Antibody Fv variants against a putative methylated DNA-protein cysteine methyltransferase

This site asks an antibody to cover aromatic and aliphatic side chains while satisfying the charged groups among them, including aspartates and an arginine. Burying nonpolar surface is generally favorable, but burying a charge without a polar partner is costly. The site spans helices and loops of a putative methylated DNA-protein cysteine methyltransferase from Pseudomonadota.

Target sequence: MSSSSLYSHIWSIVQQIPVGNVASYGQIARLAGLPRQARLVGYALHHLPPDSDVPWFRVLNAQGKISFPLDSDLYLWQKQLLEAEGVIFWQGKVDLQQFGWQVTTLAINPFEA

Starting Fv: VH: QVQLVQSGAEVKKPGASVKVSCKGSGYAFDILGMHWVRQAPGQRLEWIGEIIPRKNLQKYNQKFKGRVTLTVDISASTAYMELSSLRSEDTAVYYCARWIPPTTWQLRYIWGQGTLVTVSS VL: DVVMTQSPLSLPVTPGEPASISCRSSQSVNTEYGYTFLNWYLQKPGQSPQLLIYGVSNRESGVPDRFSGSGSGTDFTLKISRVEAEDVGVYYCMQIDGSRWTFGQGTKVEIK

Predicted structure:
């Protein structure tokens, strides 16, 4: 699979994260059939076109934290976007049991179920 | 379209202060940081600091701590950098810069046109 | 504090020949899930710095493909496969660590 089709595959999975939910890089990698490739998810998200509507901001690390340094430009913007969707941060973490994307079948579109 | 427009050149004597303005246009002015950078003649670019308007949070390069004050007027979409106790080595072009987020992680900063501050006796 | 060291500081180049600029960081450059926060800028005479390369190897829109970036950890390289007259200016590497920006000294590229 070429890098561009691999990135598109990852992007299509990230697109399915519901409004108000989050997923870890590892979760996205596993759903893409690429277990242990969490870094590749980050690379794919970095390569989003500037006008993309893929919700990159819904992806967090395995601890439920924003992966950017505290109060950096990217940190502040991602936090703002998530809070606007009702996601709650407690001591810098999102509760993945409450806000985590619960994928029960791969064919279900979470915005249309 | 986002643009950063800075105030005009200034000539100051040692010991004075200078206040450089940077007017932004576009959205998210209050959320995202405004960075300040300077470049003395023939020298490298040097980061001065950042102000995050909504949090009223300033971060400074330790070299300038105590002499630099970053402020913002959110209603005017304008950031300010004030440098006090000026020395001849503070002669430089001062730039404001900020990230204007696309929907991605690209750290693409736009820069103001620069403000020349000359400190001379 | 992180120190970014560029080499060479002055690079006279014959038009059409390759150029290579090294940037070394005193600490590993911040990397999040495979993305390394290392950029390259060109400052042409009398202009503000202009972004060339972001995230080590990604060309900014409008930047010719003769420019390429590579590296990881503490060692990074900008290459110009065939230098043209319009490429003259000072090249800076820059890393971002949280909010703090750290620039290299710059490499002045000029036609000899």
């Amino acid at each position: 699979m070429s890098s561009s089709s691999l990135y598109s595959h990852i992007w299509s999975i990230v697109q399915q994260i519901p409004v108000g939910n989050v997923a870890s890089y590892g979760q996205i990698a596993r759903l893409a059939g690429l277990p242990r490739q969490a870094r590749l998810v980050g690379y794919a998200l970095h390569h989003l076109p500037p006008d993309s509507d893929v919700p990159w901001f819904r992806v967090l690390n395995a601890q439920g934290k924003i992966s950017f340094p505290l109060d950096s430009d990217l940190y502040l913007w991602q936090k703002q976007l998530l809070e606007a969707e009702g996601v709650i941060f407690w001591q810098g973490k999102v509760d993945l049991q409450q806000f985590g994307w619960q994928v029960t079948t791969l064919a279900i579109n979470p915005f249309e179920a | 379209q986002v643009q950063l427009v800075q105030s005009g050149a200034e000539v100051k004597k040692p010991g004075a202060s200078v206040k450089v303005s940077c007017k932004g246009s576009g959205y998210a002015f209050d959320i995202l940081g405004m960075h300040w950078v300077r470049q003395a003649p023939g020298q490298r670019l040097e980061w001065i600091g950042e102000i995050i308007p909504r949090k009223n949070l300033q971060k400074y390069n330790q070299k300038f701590k105590g002499r630099v004050t970053l402020t913002v007027d959110i209603s005017a979409s304008t950031a300010y950098m004030e440098l006090s106790s000026l020395r001849s080595e503070d002669t430089a072009v001062y730039y404001c810069a900020r990230w204007i987020p696309p929907t991605t992680w690209q750290l693409r900063y736009i820069w103001g046109q620069g403000t020349l501050v000359t400190v001379s006796s | 504090d992180v120190v970014m060291t560029q080499s060479p500081l002055s690079l006279p180049v014959t038009p059409g020949e390759p150029a290579s600029i090294s940037c070394r960081s005193s600490q590993s450059v911040n990397t999040e899930y495979g993305y390394t926060f290392l950029n390259w800028y060109l400052q042409k005479p009398g202009q503000s710095p202009q972004l060339l390369i972001y995230g080590v190897s990604n060309r900014e829109s409008g930047v010719p493909d003769r420019f390429s970036g590579s590296g990881s950890g503490t060692d990074f390289t900008l290459k110009i496969s065939r230098v043209e007259a319009e490429d003259v200016g000072v090249y800076y590497c820059m890393q971002i660590d949280g909010s703090r920006w750290t620039f290299g000294q710059g490499t002045k590229v000029e036609i000899k």

All structures described here, and every gain, loss or neutral result, were computed rather than measured. Antibody residues carry H: or L: for the heavy or light chain, and target residues have no prefix. Numbering is sequential along each chain, without an antibody scheme.

1. H:W99V replaced a CDR-H3 tryptophan that lay against Asp73, Leu74 and Trp77. Predicted binding was greatly improved over the start, and the mutation was carried forward. Valine touched only Asp73, while H:Pro102 settled against Leu74 and Trp77 and made a backbone hydrogen bond to the latter. Hydrogen bonds from H:Gly33 to Asp73 and H:Arg54 to Gln80 were lost. Removing the bulky indole probably let the loop seat better.

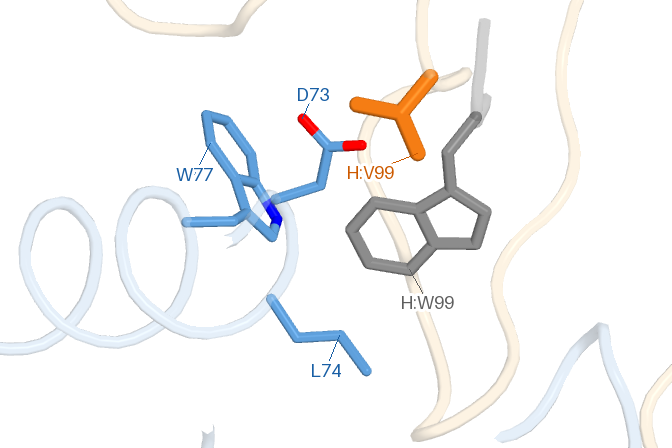
H:W99V is shown with the old side chain in gray, the new one in orange, and target residues Asp73, Leu74 and Trp77 in blue. In every panel, a dashed line is a polar contact in that particular model; some don't hold up in repeat predictions, and the text doesn't count them.

2. H:A28F + H:I52F enlarged a CDR-H1 alanine that grazed Trp77 and a CDR-H2 isoleucine resting on Asp71 and Leu76. The mutant was inferior by the score to the best design so far and was dropped. H:Phe28 met Trp77, but H:Tyr27 lost its contact there, and H:Phe52 lay against Ser72, Asp73 and Leu76. The rings may have displaced useful contacts, although neither mutation was tested alone.

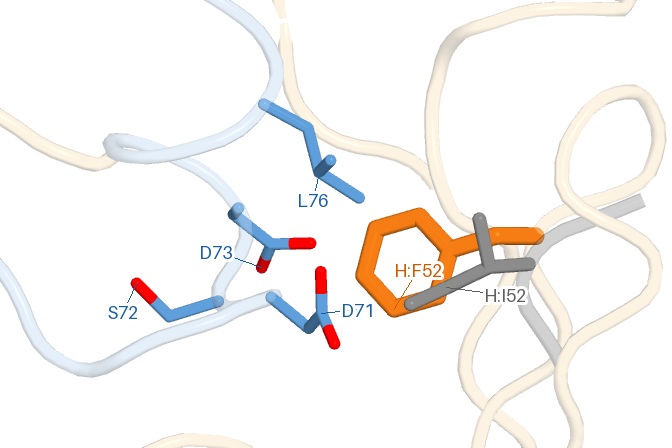
H:I52F is shown with target residues Asp71, Ser72, Asp73 and Leu76.

3. L:N30E put a carboxylate in place of a CDR-L1 asparagine that had no lasting contact with the target. Predicted binding was essentially unchanged, and this mutant was not kept. Glutamate formed a salt bridge with Arg39, while H:Tyr27 left Trp77 and L:Tyr35 left Phe68. Those losses, or the cost of desolvating the charges, may have offset the attraction.

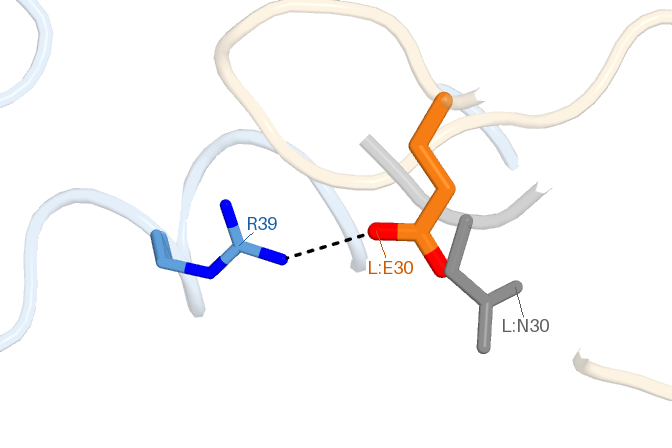
L:N30E is shown with target residue Arg39.

4. H:T104D + H:Y109F altered CDR-H3, where the threonine touched Leu48 and Pro50 and the tyrosine lay against Asp73 and hydrogen-bonded to it. The pair was predicted to destabilize the complex and was discarded. Both new side chains made only glancing contacts, and H:Thr103 lost its hydrogen bond to the Pro50 backbone. A charge beside nonpolar residues, the missing tyrosine hydroxyl, or both could have been responsible.

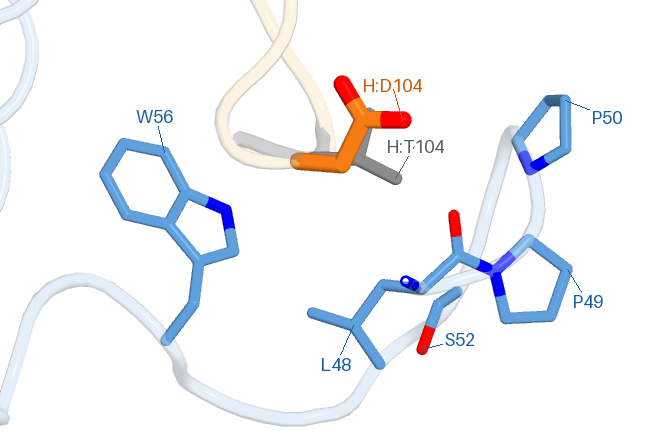
H:T104D is shown with target residues Leu48, Pro49, Pro50, Ser52 and Trp56.

5. L:Y33F removed the hydroxyl from a CDR-L1 tyrosine that contacted Tyr25, Ala38, Arg39, Asn61 and Ser67. This was expected to hurt, so tyrosine stayed. Phenylalanine kept Tyr25 and Arg39 and reached Gly42, but gave up the other partners. L:Tyr35 and L:Phe37 both left Phe68, and H:Gln106 lost its hydrogen bond to the His46 backbone. The hydroxyl may have helped orient the ring toward polar Asn61 and Ser67.

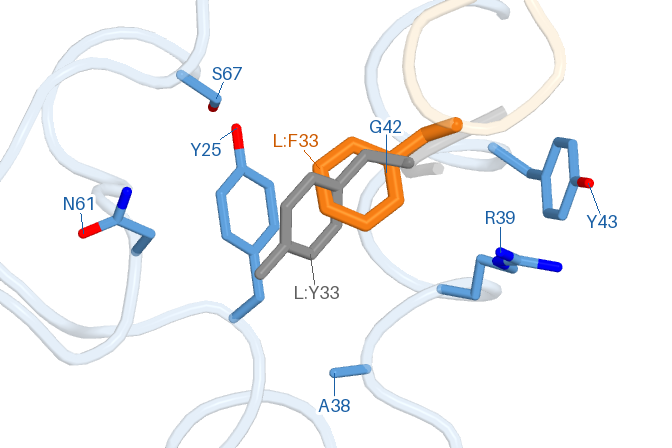
L:Y33F is shown with target residues including Tyr25, Ala38, Arg39, Asn61 and Ser67.

6. H:Y109H exchanged the tyrosine bonded to Asp73 for a shorter aromatic residue. Predicted binding was reduced, and the mutation was dropped. Histidine made no persistent target contact. CDR-H1 gained contacts with Asp73 and Leu76, but others to Pro50, His46 and Phe68 were lost elsewhere. Consistent with mutant 4, Asp73 seemed to favor a hydrogen-bond donor with the reach of tyrosine.

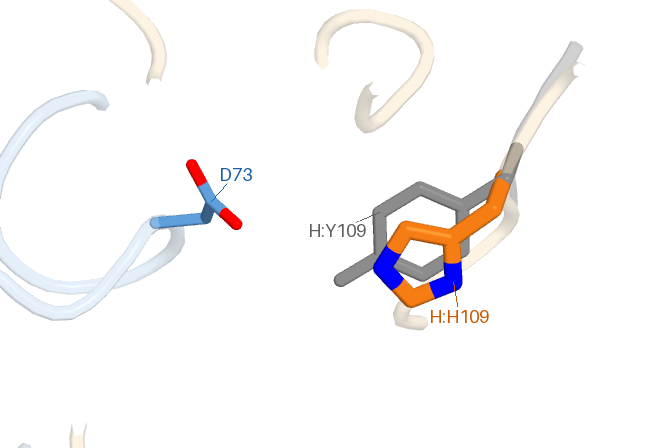
H:Y109H is shown with target residue Asp73.

7. H:T103E + L:T31W replaced a CDR-H3 threonine, which hydrogen-bonded to the Pro50 backbone and through its own backbone to Trp56, and a CDR-L1 threonine with no regular partner. The mutant was comparable by the score and was not adopted. H:Glu103 kept the Trp56 bond and bonded to the Asp51 backbone, near that residue's negative charge, while L:Trp31 touched Pro69. Repulsion may have cancelled the added contact, or both mutations may have mattered little.

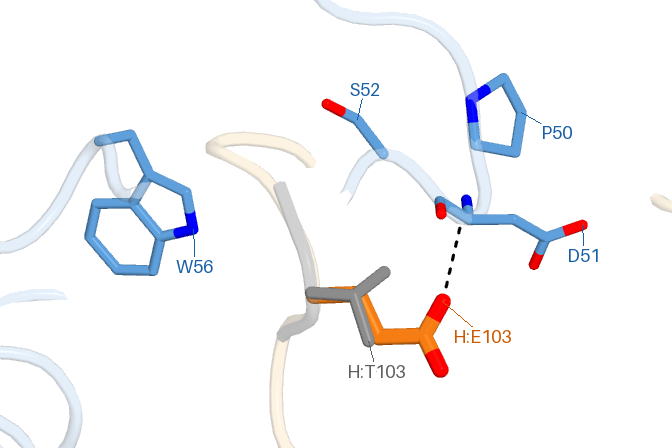
H:T103E is shown with target residues Pro50, Asp51, Ser52 and Trp56.

8. L:Y35M substituted a flexible side chain for the CDR-L1 ring lying against His46 and Phe68. It was expected neither to help nor to hurt, and tyrosine was retained. Methionine held on to His46, but both it and L:Phe37 lacked contact with Phe68. An aromatic ring at this position appeared dispensable in this background.

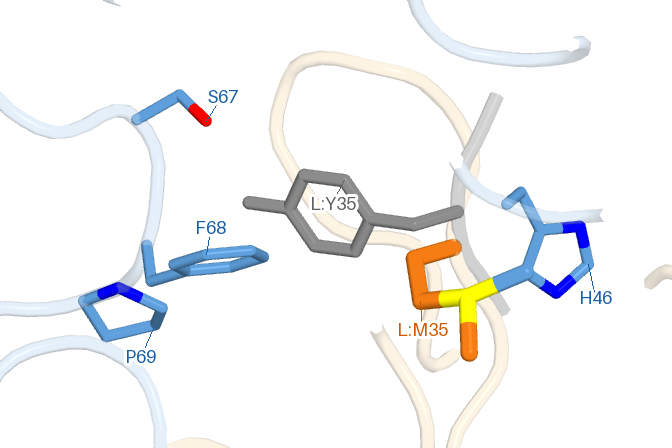
L:Y35M is shown with target residues His46, Ser67, Phe68 and Pro69.

9. L:T36S took a methyl group from a CDR-L1 threonine that only brushed His46. Predicted binding stayed about the same, and the best design so far stood. Serine met His46 just as lightly, suggesting that the methyl contributed little.

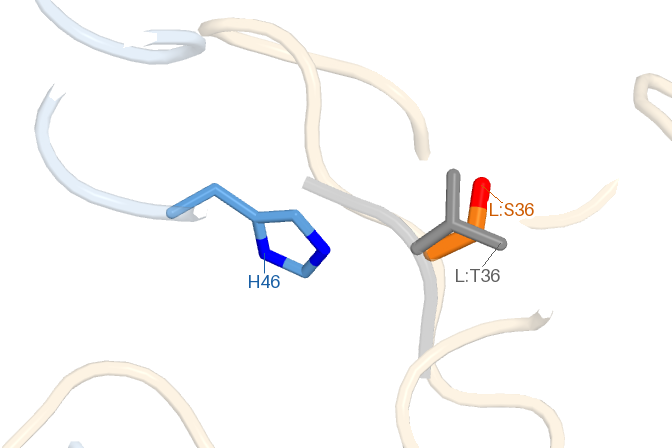
L:T36S is shown with target residue His46.

10. H:W105V shrank a CDR-H3 tryptophan that spread across Tyr25, Gly42, Leu45, His46, Trp56 and Phe68. The mutation was predicted to stabilize the complex and joined H:W99V in the best design so far. Valine kept Leu45, Trp56 and Phe68, and its backbone hydrogen-bonded to His46. L:Tyr35 took over Tyr25 and Gly42, with a hydrogen bond to Tyr25, although L:Phe37 left Phe68. The smaller residue probably let the two loops share this surface better.

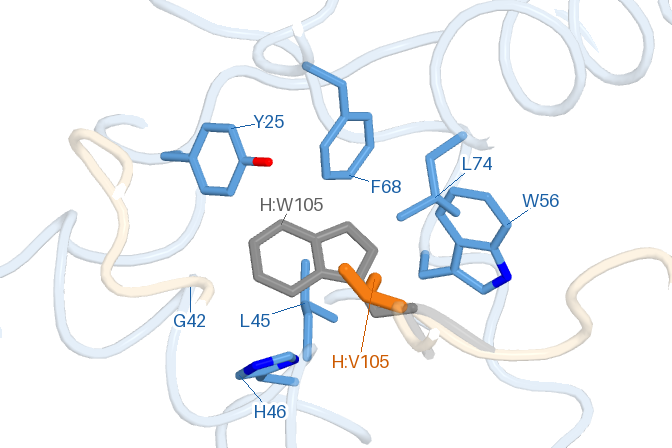
H:W105V is shown with target residues including Tyr25, Leu45, His46, Trp56 and Phe68.

11. H:Q106R replaced the adjacent glutamine, which hydrogen-bonded to both the backbone and the side chain of His46. Predicted binding fell, and glutamine was kept. Arginine merely skimmed Pro50. H:Val105 shifted from Leu45 and Trp56 toward His46 and Leu74 and lost its backbone hydrogen bond. The neutral amide had likely anchored this stretch of loop in a way that the longer, charged group could not.

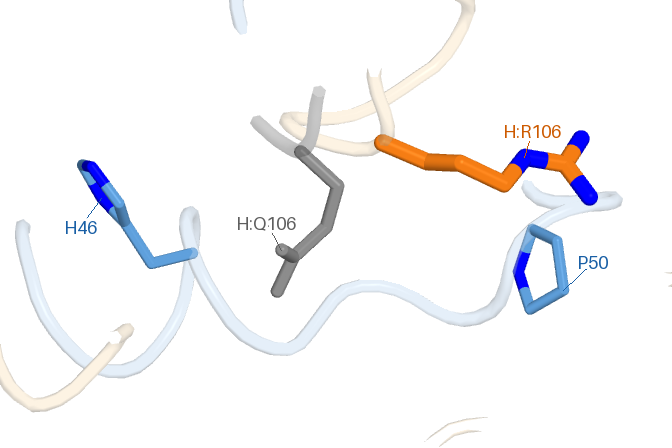
H:Q106R is shown with target residues His46 and Pro50.

12. H:I31V shortened a CDR-H1 isoleucine that rested on Gln80. The mutant was about level by the score and was set aside. Valine still reached Gln80, and H:Tyr109 added close contact with Asp73. Either branched side chain seemed adequate here.

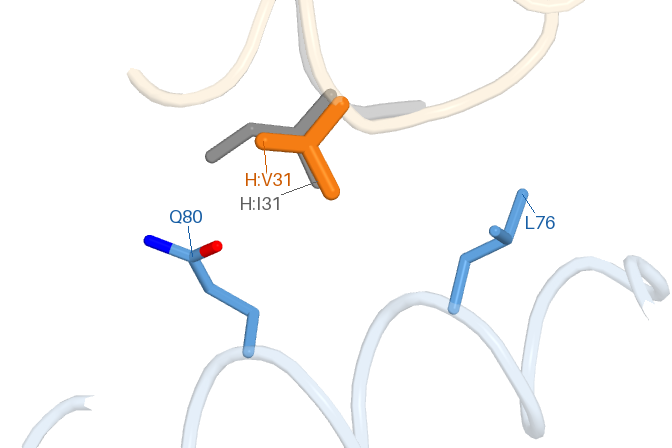
H:I31V is shown with target residues Leu76 and Gln80.

13. H:V105P + L:N30E changed the valine that touched Leu45, Trp56 and Phe68 and bonded to His46, along with an asparagine that now grazed Arg39. The mutant was superior by the score, and both mutations were carried forward. H:Pro105 kept Leu45, Trp56 and the backbone bond to His46, leaving Phe68, which L:Phe37 regained. L:Glu30 formed a salt bridge with Arg39 and lay against Tyr43, hydrogen-bonding to it. Proline may have stiffened CDR-H3, and glutamate may have found a better setting than in mutant 3, but neither was isolated in this background.

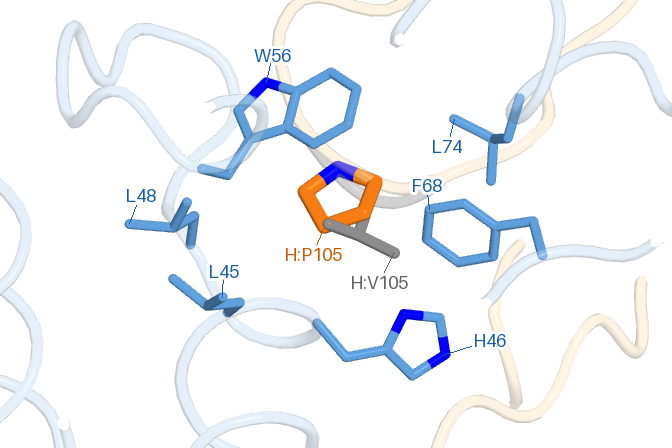
H:V105P is shown with target residues including Leu45, His46, Trp56 and Phe68.

14. H:V99A trimmed the valine that touched Asp73. No clear effect on the stability of the complex was predicted, so valine remained. Alanine still contacted Asp73, while H:Ile31 gained Trp77 and H:Leu32 gained Asp73. The benefit in mutant 1 thus probably came from removing bulk rather than from valine's particular shape.

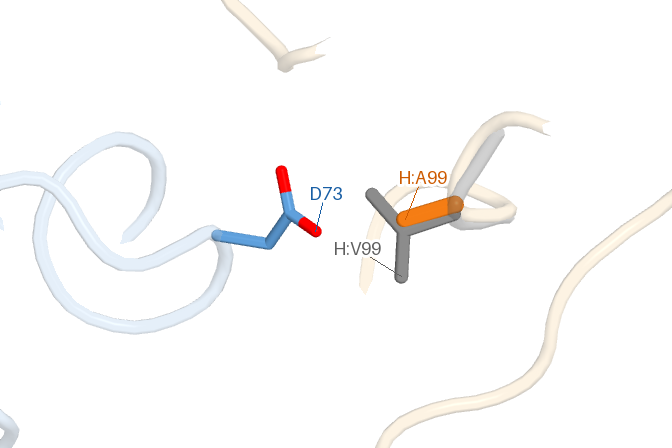
H:V99A is shown with target residue Asp73.

15. L:E30P replaced the glutamate that engaged Arg39 and Tyr43. Predicted binding was sharply reduced, and the mutation was rejected. Proline found no stable partner, the backbones of L:Thr31 and L:Glu32 lost their hydrogen bonds to Arg39, and H:Gln106 lost its bond to the His46 side chain. New contacts by L:Glu32 and L:Tyr33 did not compensate. Proline, with its restricted backbone and missing amide hydrogen, may have reshaped CDR-L1.

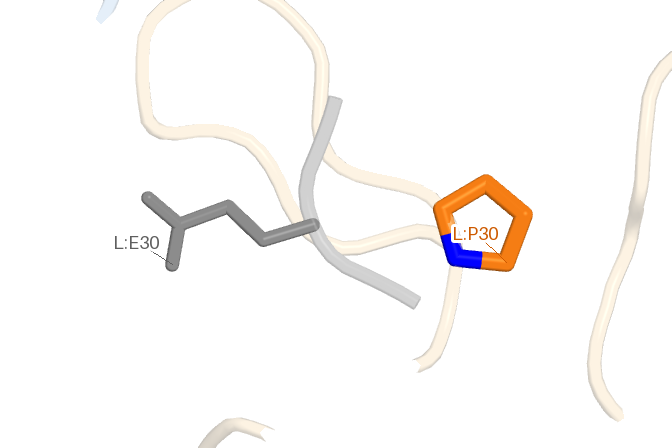
L:E30P is shown with the old binder laid onto the new pose and no target residue close enough to be drawn.

16. L:E30D shortened the same glutamate beside Arg39 and Tyr43 while preserving its charge. Predicted binding was roughly unchanged, and glutamate stayed. Aspartate only brushed Arg39, while L:Tyr33 formed a backbone-to-backbone hydrogen bond with Tyr43 and H:Gln106 settled against His46. The salt bridge therefore seemed replaceable, which pointed to backbone disruption as the likelier problem in mutant 15.

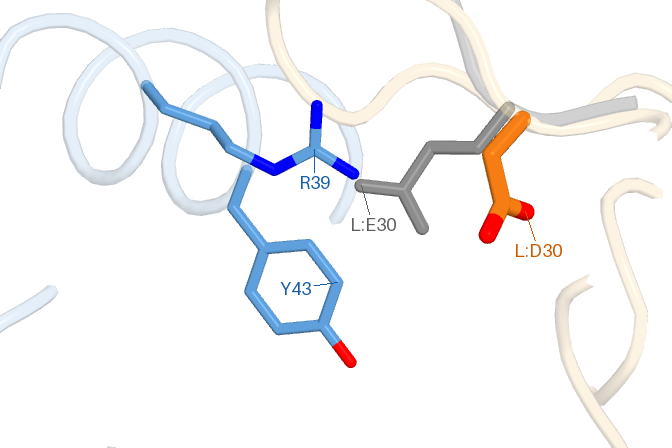
L:E30D is shown with target residues Arg39 and Tyr43.

The best design overall was mutant 13, which differed from the start by H:W99V + H:W105P + L:N30E. It was far superior to the start by the score, and its interface was predicted with confidence.

Final Fv: VH: QVQLVQSGAEVKKPGASVKVSCKGSGYAFDILGMHWVRQAPGQRLEWIGEIIPRKNLQKYNQKFKGRVTLTVDISASTAYMELSSLRSEDTAVYYCARVIPPTTPQLRYIWGQGTLVTVSS VL: DVVMTQSPLSLPVTPGEPASISCRSSQSVETEYGYTFLNWYLQKPGQSPQLLIYGVSNRESGVPDRFSGSGSGTDFTLKISRVEAEDVGVYYCMQIDGSRWTFGQGTKVEIK

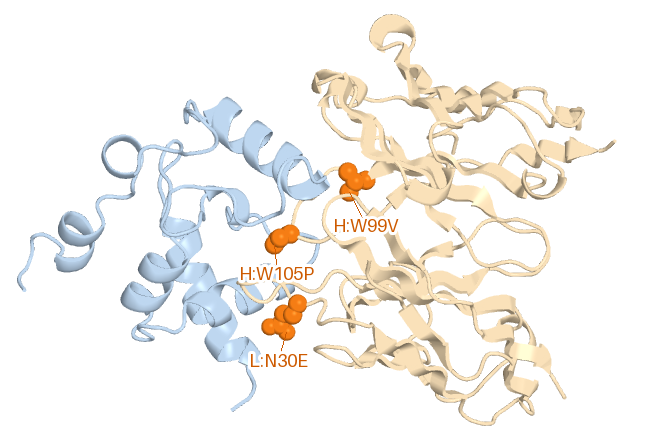
The whole final complex is shown with the target in pale blue, the binder in pale orange, and the side chains that differ from the start as orange spheres.

Against this target, the predictions favored compact nonpolar residues at two CDR-H3 positions. Valine or alanine suited H:99, apparently leaving room for H:Pro102 to cover Leu74 and Trp77. Valine suited H:105 over Leu45 and Trp56, as did proline when accompanied by L:Glu30. They also favored keeping specific polar groups: the H:Gln106 amide at His46, the H:Tyr109 hydroxyl at Asp73, and the L:Tyr33 phenol near Asn61 and Ser67. Position L:30 accepted asparagine, glutamate or aspartate in the backgrounds tested, and H:31, L:35 and L:36 tolerated modest changes. The predictions argued against tryptophan at H:99 or H:105 despite its broad contacts, paired phenylalanines at H:28 and H:52, arginine at H:106, loss of the hydroxyl at H:109 or L:33, and especially proline at L:30.